The starting design is a 94-residue minibinder that lays its β-strands against a retroviral aspartyl protease from a Chloroflexota bacterium. Every structure and outcome here is a computer prediction, and none comes from an experiment.

Target: METFTYPIEVADLNSLRSRGIEATVNTGVFFTIAPSALLRELAIERIGTRPLQLAEGRRLEMSIGHASVTIDGRSGITILAFGDDNEPLLLGEYTLIGLALTPDPVEHRFVSLEPLPLY

Starting binder: SKFIIISNKSVEEIKKIVEEVAKEEGYEVEVEVYSPYYLDVKLPEKGILADFLLNPKGNNYIVTIEFLKEAGGEEVPKEELPEIFKKVLEKISQ

The predicted pose of the binder on its target:
């Protein structure tokens, strides 16, 4: 799948702080990885660390936190990894599944994934 | 492998189910609850890490589960998945 960008909103769980950001959509990323600067602005707390698989197959220990993500008026809770301040937000598969959305790589937008494709 | 299920179980209920099934199957497991929305399960005997990520949806959760080999980080193929996890998935699925 080709990568594309899309506007999303990221907020703390109480919706006290929010920011719009262009997300890079990439099917190779399971956890959403957000710039640490954005998460600091939103006062997102670190709740632990995880080894996460990055592009090229490398694993890196990354801090994680909770956030609310809104895409096309759908909001859901997700886990975000604290990424580098100079990198784009990488929108992960977990976040999209939680919103019941799937990417349309041709139209560069999201379509409904309802009913969910349960295993 | 990755699984998407609907569940009415909380993270604490999932933890209890994992521990019960592990005891029945004779495995040692390490379950860590990070929040009401996230836990992981390590199965040291097989070198497997399982992530359980819960997204509230109405009165239920959309639960996304990923099974990884702890050493290499690659996905565990469905056909290699230990019975403990298949039983857990059956017990937590709505």
């Amino acid at each position: 799948m080709e990568t594309f960008t899309y506007p999303i909103e990221v907020a703390d769980l109480n919706s006290l702080r929010s920011r719009g950001i262009e997300a890079t959509v990439n099917t190779g990323v399971f956890f959403t990885i957000a710039p640490s600067a954005l998460l600091r602005e939103l006062a997102i707390e670190r709740i632990g660390t995880r080894p996460l698989q990055l592009a090229e197959g490398r694993r890196l220990e990354m801090s994680i936190g909770h956030a609310s993500v809104t895409i096309d008026g759908r909001s859901g809770i997700t886990i975000l990894a604290f990424g580098d301040d100079n990198e784009p937000l990488l929108l992960g598969e977990y976040t999209l599944i939680g919103l019941a959305l799937t990417p349309d790589p041709v139209e560069h937008r999201f379509v409904s994934l309802e009913p969910l494709p349960l295993y | 492998s990755k699984f998407i299920i609907i569940s009415n179980k909380s993270v604490e209920e999932i933890k209890k189910i994992v521990e019960e099934v592990a005891k029945e199957e004779g495995y040692e497991v390490e379950v860590e609850v990070y929040s009401p929305y996230y836990l992981d399960v390590k199965l040291p005997e097989k070198g497997i890490l399982a992530d359980f990520l819960l997204n509230p949806k109405g009165n239920n959760y959309i639960v996304t589960i990923e099974f990884l080999k702890e050493a290499g980080g690659e996905e565990v193929p469905k056909e290699e998945l230990p019975e403990i996890f298949k039983k857990v998935l059956e017990k937590i699925s709505q």

The binder's first strand pairs with the target's tail through a backbone hydrogen bond from Ile4 to target Tyr119. Binder Leu53 rests on target Phe30, Phe31 and Tyr94, while binder residues 34 to 38 cover the region around target Arg50 and His66. All mutations are in the binder, and each mutant is compared with the reference, the best design so far.

Ile65 has no steady contact with the target. Does Ile65→Lys leave binding better or worse? Worse, the model predicts. The lysine only grazes target Phe30, the binder shifts, and its first strand loses packing. The isoleucine may support the binder's own fold.

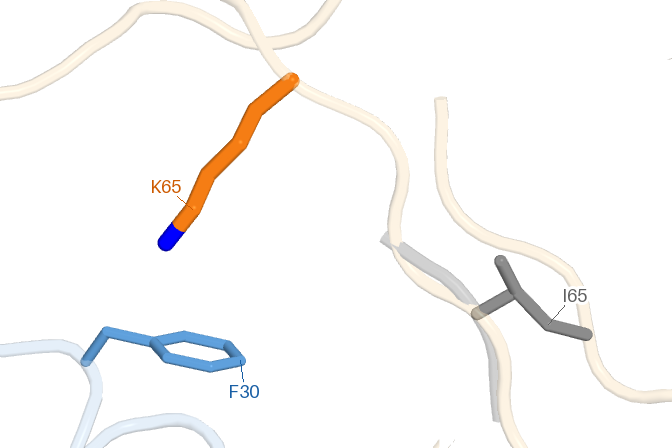
Ile65→Lys near target Phe30, with the old binder overlaid on the new pose, the old side chain gray, the new one orange and target residues blue. The close-ups each come from a single predicted structure, whose polar contacts are dashed; some don't hold up in repeat predictions, and the text doesn't count them.

Glu32 and Glu74 make no lasting target contact, and Gly73 brushes target Gln53 and Arg59. Should we expect Glu32→Lys/Gly73→Glu/Glu74→Gly to boost binding? No, expect little change. Gly74 gains a backbone hydrogen bond to target Gln53, but Glu73 merely skims the surface and two salt bridges disappear elsewhere. Gains and losses may cancel.

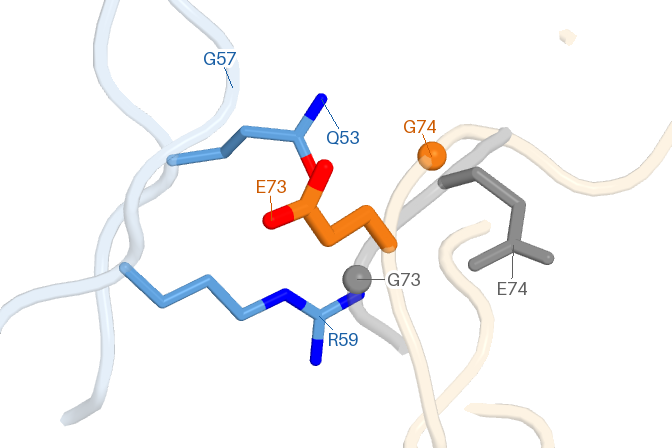
Gly73→Glu and Glu74→Gly beside target Gln53, Gly57 and Arg59.

With Gly73 still just brushing the target, which way does binding move for Gly73→Leu alone? Sharply upward, in the prediction. Leucine packs against target Pro51, Leu52, Gln53 and Arg59, probably burying surface that glycine, with no side chain, leaves uncovered. This mutant becomes the reference.

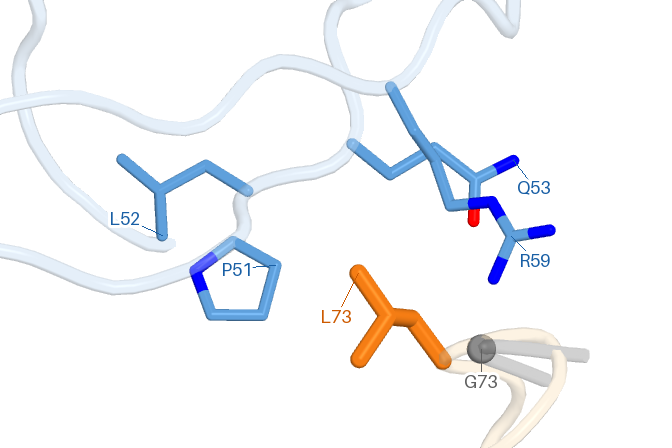
Gly73→Leu with target Pro51, Leu52, Gln53 and Arg59.

Leu89, in the binder's second helix, lies against target Tyr119. Is Leu89→Met an upgrade or a downgrade? A predicted upgrade, and it is carried forward. Methionine touches the same residue, so the contacts do not explain the gain, though its flexible side chain may fit the ring better.

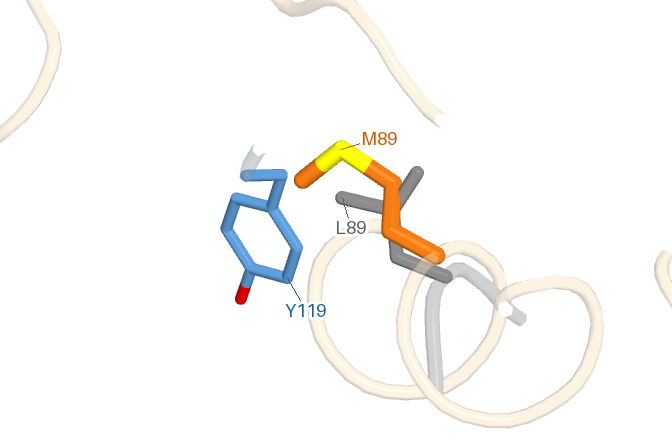
Leu89→Met beside target Tyr119.

Phe3, on the first strand, also leans on target Tyr119. Would Phe3→Trp make a stronger or weaker binder? Weaker, as modelled. Tryptophan keeps the contact, leaving no obvious cause; the larger ring may be harder to accommodate.

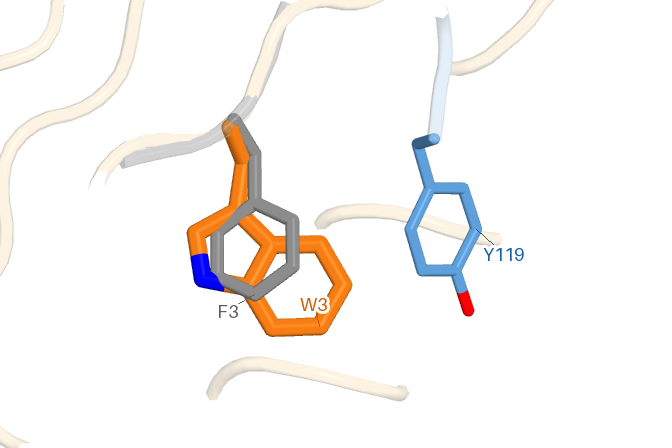
Phe3→Trp beside target Tyr119.

Asn55, on the fourth strand, hydrogen-bonds to target Tyr94 and the backbone of target Ile77, and packs against target Tyr94 and Gly98. Is binding better or worse with Asn55→Leu? Far worse, by prediction. Leucine retains only the Gly98 contact, and binder Pro56 loses its hold on target Ile77. The site seems to need a side chain that can hydrogen-bond.

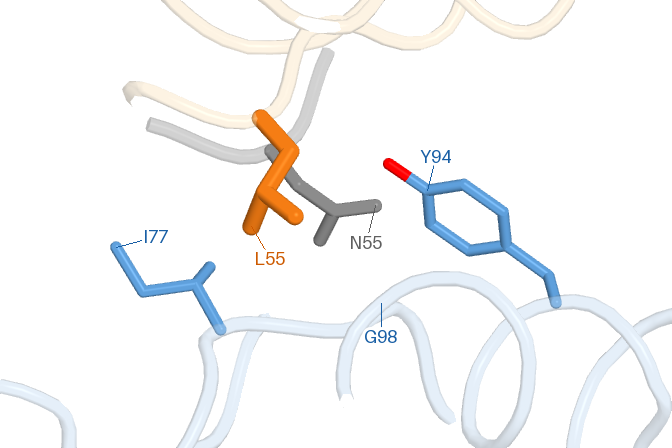
Asn55→Leu among target Ile77, Tyr94 and Gly98.

Tyr34 covers target Gly48 and Ile64, Ser35 hydrogen-bonds to target His66, and Leu73 sits on the patch from target Pro51 to Gln53. Should Tyr34→Val/Ser35→Gln/Leu73→Asn boost binding? No, expect a steep decline. The model cannot place this binder with confidence, so there are no new contacts to read and no way to apportion blame.

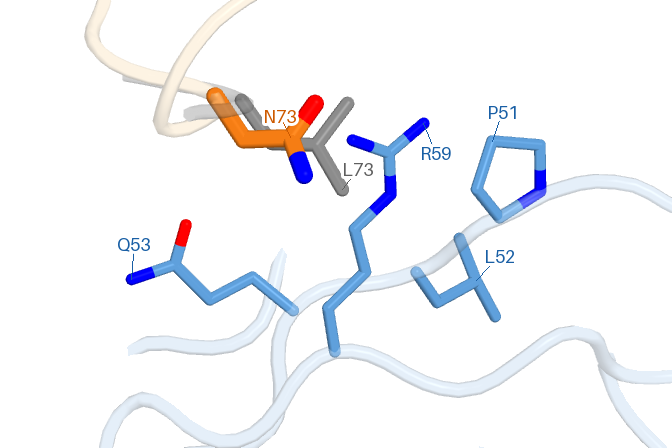
Leu73→Asn overlaid on the earlier design's pose, with target Pro51, Leu52, Gln53 and Arg59.

Ser35 both touches and hydrogen-bonds to target His66. In which direction does Ser35→Glu by itself move binding? Far downward, the model says. The glutamate leaves that histidine and barely reaches target Leu13, while the binder shifts and loses its backbone bond to target Tyr119. A long, charged side chain probably does not fit where serine does.

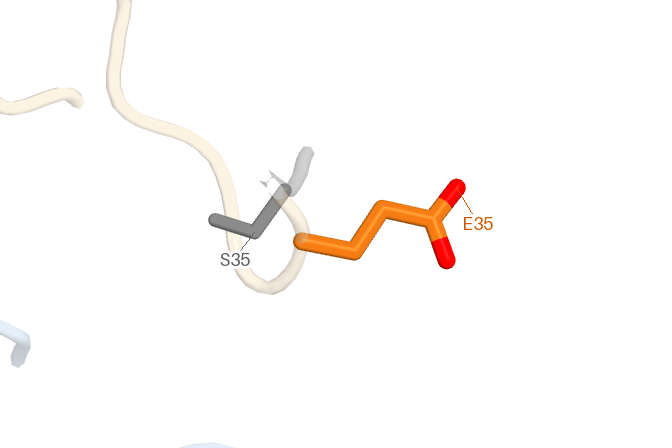
Ser35→Glu, with the old binder overlaid on the new pose and no target residue near enough to draw.

Tyr37 rests on target His66 and Ile77, Leu54 grazes target Tyr94, and Leu73 covers its patch around target Pro51. Is Tyr37→Lys/Leu54→Phe/Leu73→Val an upgrade or a downgrade? A large predicted downgrade. No reliable binding arrangement emerges. Losing the aromatic ring at 37 or shortening residue 73 could each matter, but this mutant cannot separate them.

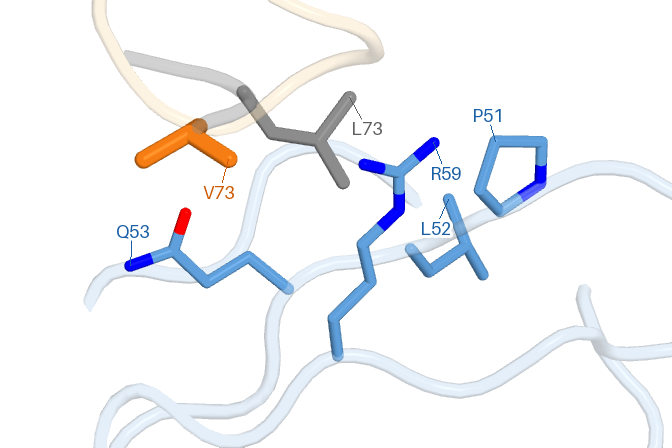
Leu73→Val overlaid on the earlier design's pose, with target Pro51, Leu52, Gln53 and Arg59.

Glu90, in the second helix, lightly touches target Tyr119. Would Glu90→Asp bind more strongly or more weakly? More weakly, as computed. Aspartate gains a hydrogen bond to that tyrosine, so the contacts do not account for the decline. Its poorer fit to helices is one possibility.

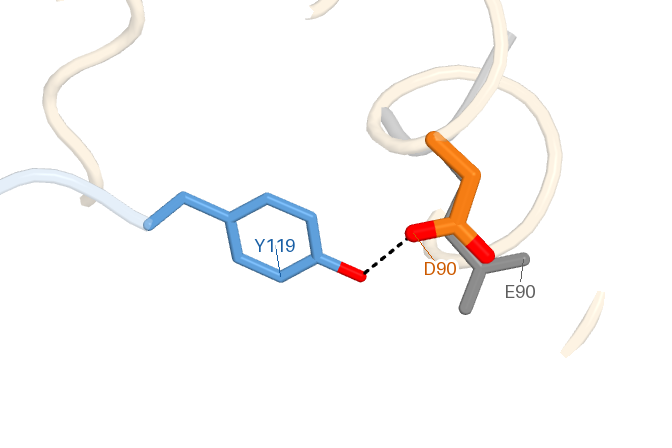
Glu90→Asp beside target Tyr119.

Asp40 now has no steady target contact, Glu66 lies on target Phe30, and Ser93 skims target Tyr119. Does Asp40→Gln/Glu66→Arg/Ser93→Lys leave binding better or worse? Better, in the model, and all three are kept in the new reference. Lys93 packs on target Tyr119, and binder Glu90 now hydrogen-bonds to it. Gln40 just reaches target Arg50, while Arg66 stays on target Phe30 despite the like charge of Arg50 nearby. Closer enclosure of the tyrosine may help, but no mutation can be credited alone.

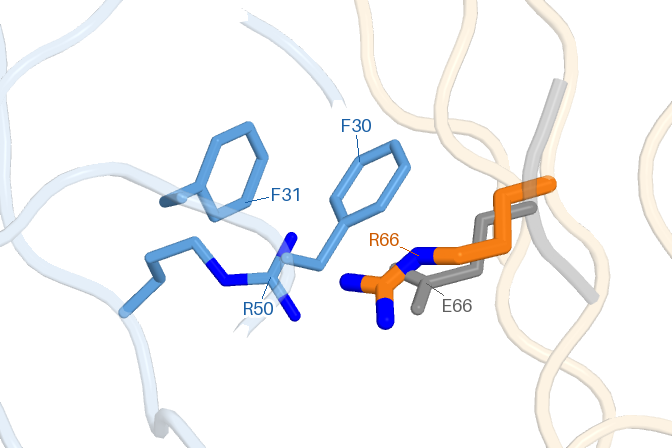
Glu66→Arg with target Phe30, Phe31 and Arg50.

Leu53 sits on target Phe30, Phe31 and Tyr94, Ala71 makes a backbone hydrogen bond to target Arg59, and Lys93 lies against target Tyr119. Should we expect a boost from Leu53→Asp/Ala71→Val/Lys93→Arg? No, expect a large drop. Asp53 loses both phenylalanines, Val71 loses its bond, and binder Asn55 parts from target Tyr94, although Arg93 adds a bond to the target's Tyr119 backbone. A charge in the aromatic cluster is a likely culprit, though it is not tested alone.

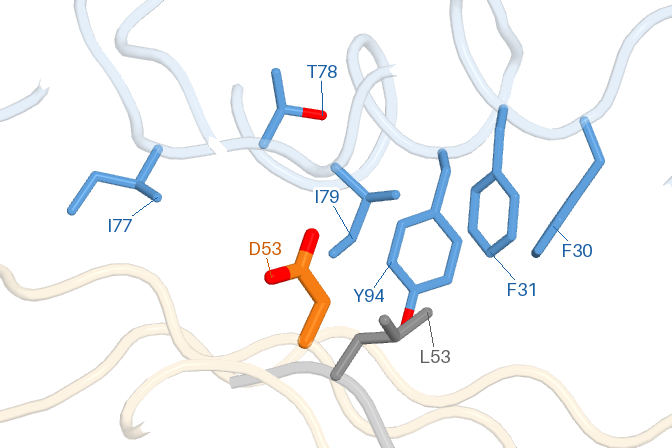
Leu53→Asp among target Phe30, Phe31, Ile77, Thr78, Ile79 and Tyr94.

Asn55 still bonds to target Tyr94 and the backbone of target Ile77. Which way does Asn55→Ser move binding? Neither way, by prediction, so the reference stands. Serine keeps only the bond to Tyr94. Since leucine loses both and fares badly, a small polar side chain reaching this tyrosine appears to be enough.

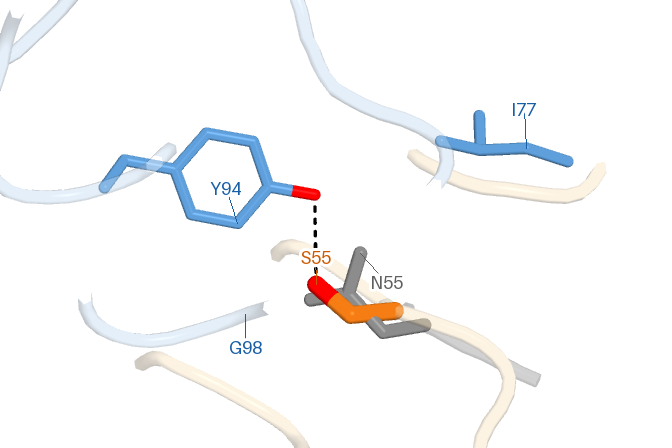
Asn55→Ser among target Ile77, Tyr94 and Gly98.

Tyr34 covers target Ile47, Gly48 and Ile64 and bonds to the backbone of target Thr49. Lys57 forms a salt bridge with target Glu114, and Leu73 holds its patch around target Pro51. Is Tyr34→Arg/Lys57→Glu/Leu73→His an upgrade or a downgrade? The model calls it a sideways move, and it is not kept. Arg34 retains just the backbone bond, His73 packs only on Pro51, and the salt bridge goes. The contacts do not explain why these losses cost so little.

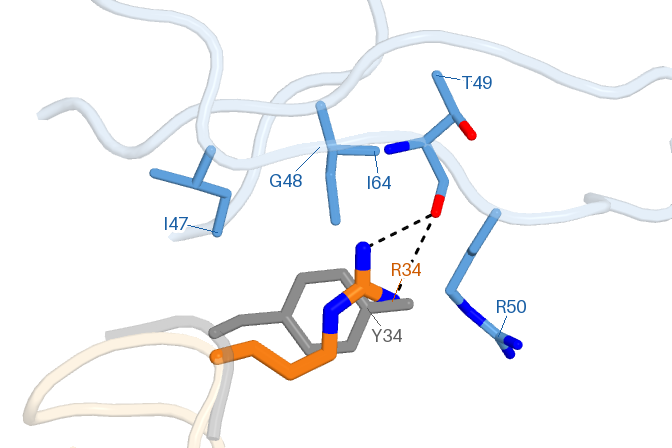
Tyr34→Arg with target Ile47, Gly48, Thr49, Arg50 and Ile64.

Leu54 makes only glancing contact with target Tyr94. Would Leu54→Phe alone give a stronger or weaker binder? A comparable one, as modelled, and the reference stays. The ring barely meets target Ile77 and Tyr94. This suggests that the earlier triple mutant containing it suffered mainly from the mutations at 37 or 73.

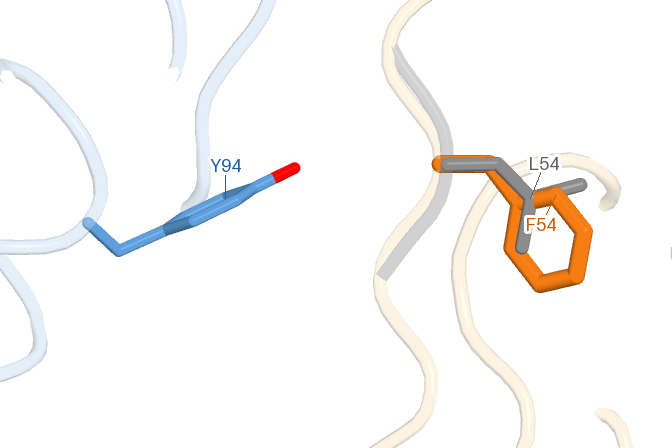
Leu54→Phe beside target Tyr94.

Tyr38, on the third strand, hydrogen-bonds to target Arg50 and packs against target Ile64 and Ile79. Is binding better or worse with Tyr38→Glu? Worse, the model predicts. Glutamate forms a salt bridge with Arg50 and still touches Ile79, but leaves Ile64, and binder Tyr34 loses much of its grip. The charge pair apparently cannot replace the ring's packing.

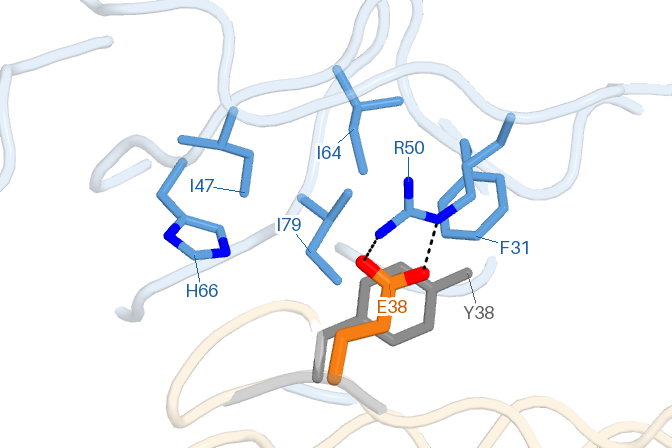
Tyr38→Glu with target Phe31, Ile47, Arg50, Ile64, His66 and Ile79.

The best design overall carries Asp40→Gln/Glu66→Arg/Gly73→Leu/Leu89→Met/Ser93→Lys. It is predicted to bind far better than the start, with a confidently modelled interface.

Final binder: SKFIIISNKSVEEIKKIVEEVAKEEGYEVEVEVYSPYYLQVKLPEKGILADFLLNPKGNNYIVTIRFLKEAGLEEVPKEELPEIFKKVMEKIKQ

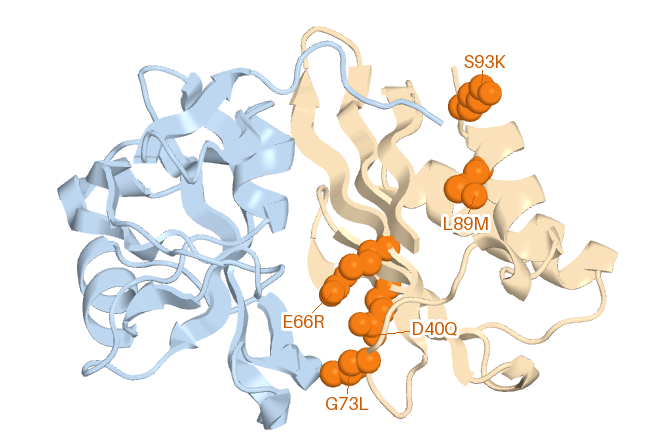
The final complex, with the target pale blue, the binder pale orange and side chains that differ from the start as orange spheres.

For this target, the predictions favor nonpolar packing held in place by a few short hydrogen bonds. Leucine at binder position 73, against target Pro51 to Gln53 and Arg59, gives the clearest gain, although histidine is tolerated in one combination. Binder Leu53 appears suited to target Phe30, Phe31 and Tyr94, and Tyr38 to target Arg50, Ile64 and Ile79. Around target Tyr119, the favored arrangement keeps the binder's Ile4 backbone pairing, Phe3, Met89 and Glu90, with Lys93 supported only as part of a group. Binder position 35 does well with serine facing target His66, and position 55 with asparagine or serine facing target Tyr94.

The predictions argue against glutamate at binder positions 35 and 38, leucine at 55, lysine at 65, tryptophan at 3, aspartate at 90 and, less certainly, aspartate at 53. A new hydrogen bond or salt bridge does not by itself promise better predicted binding.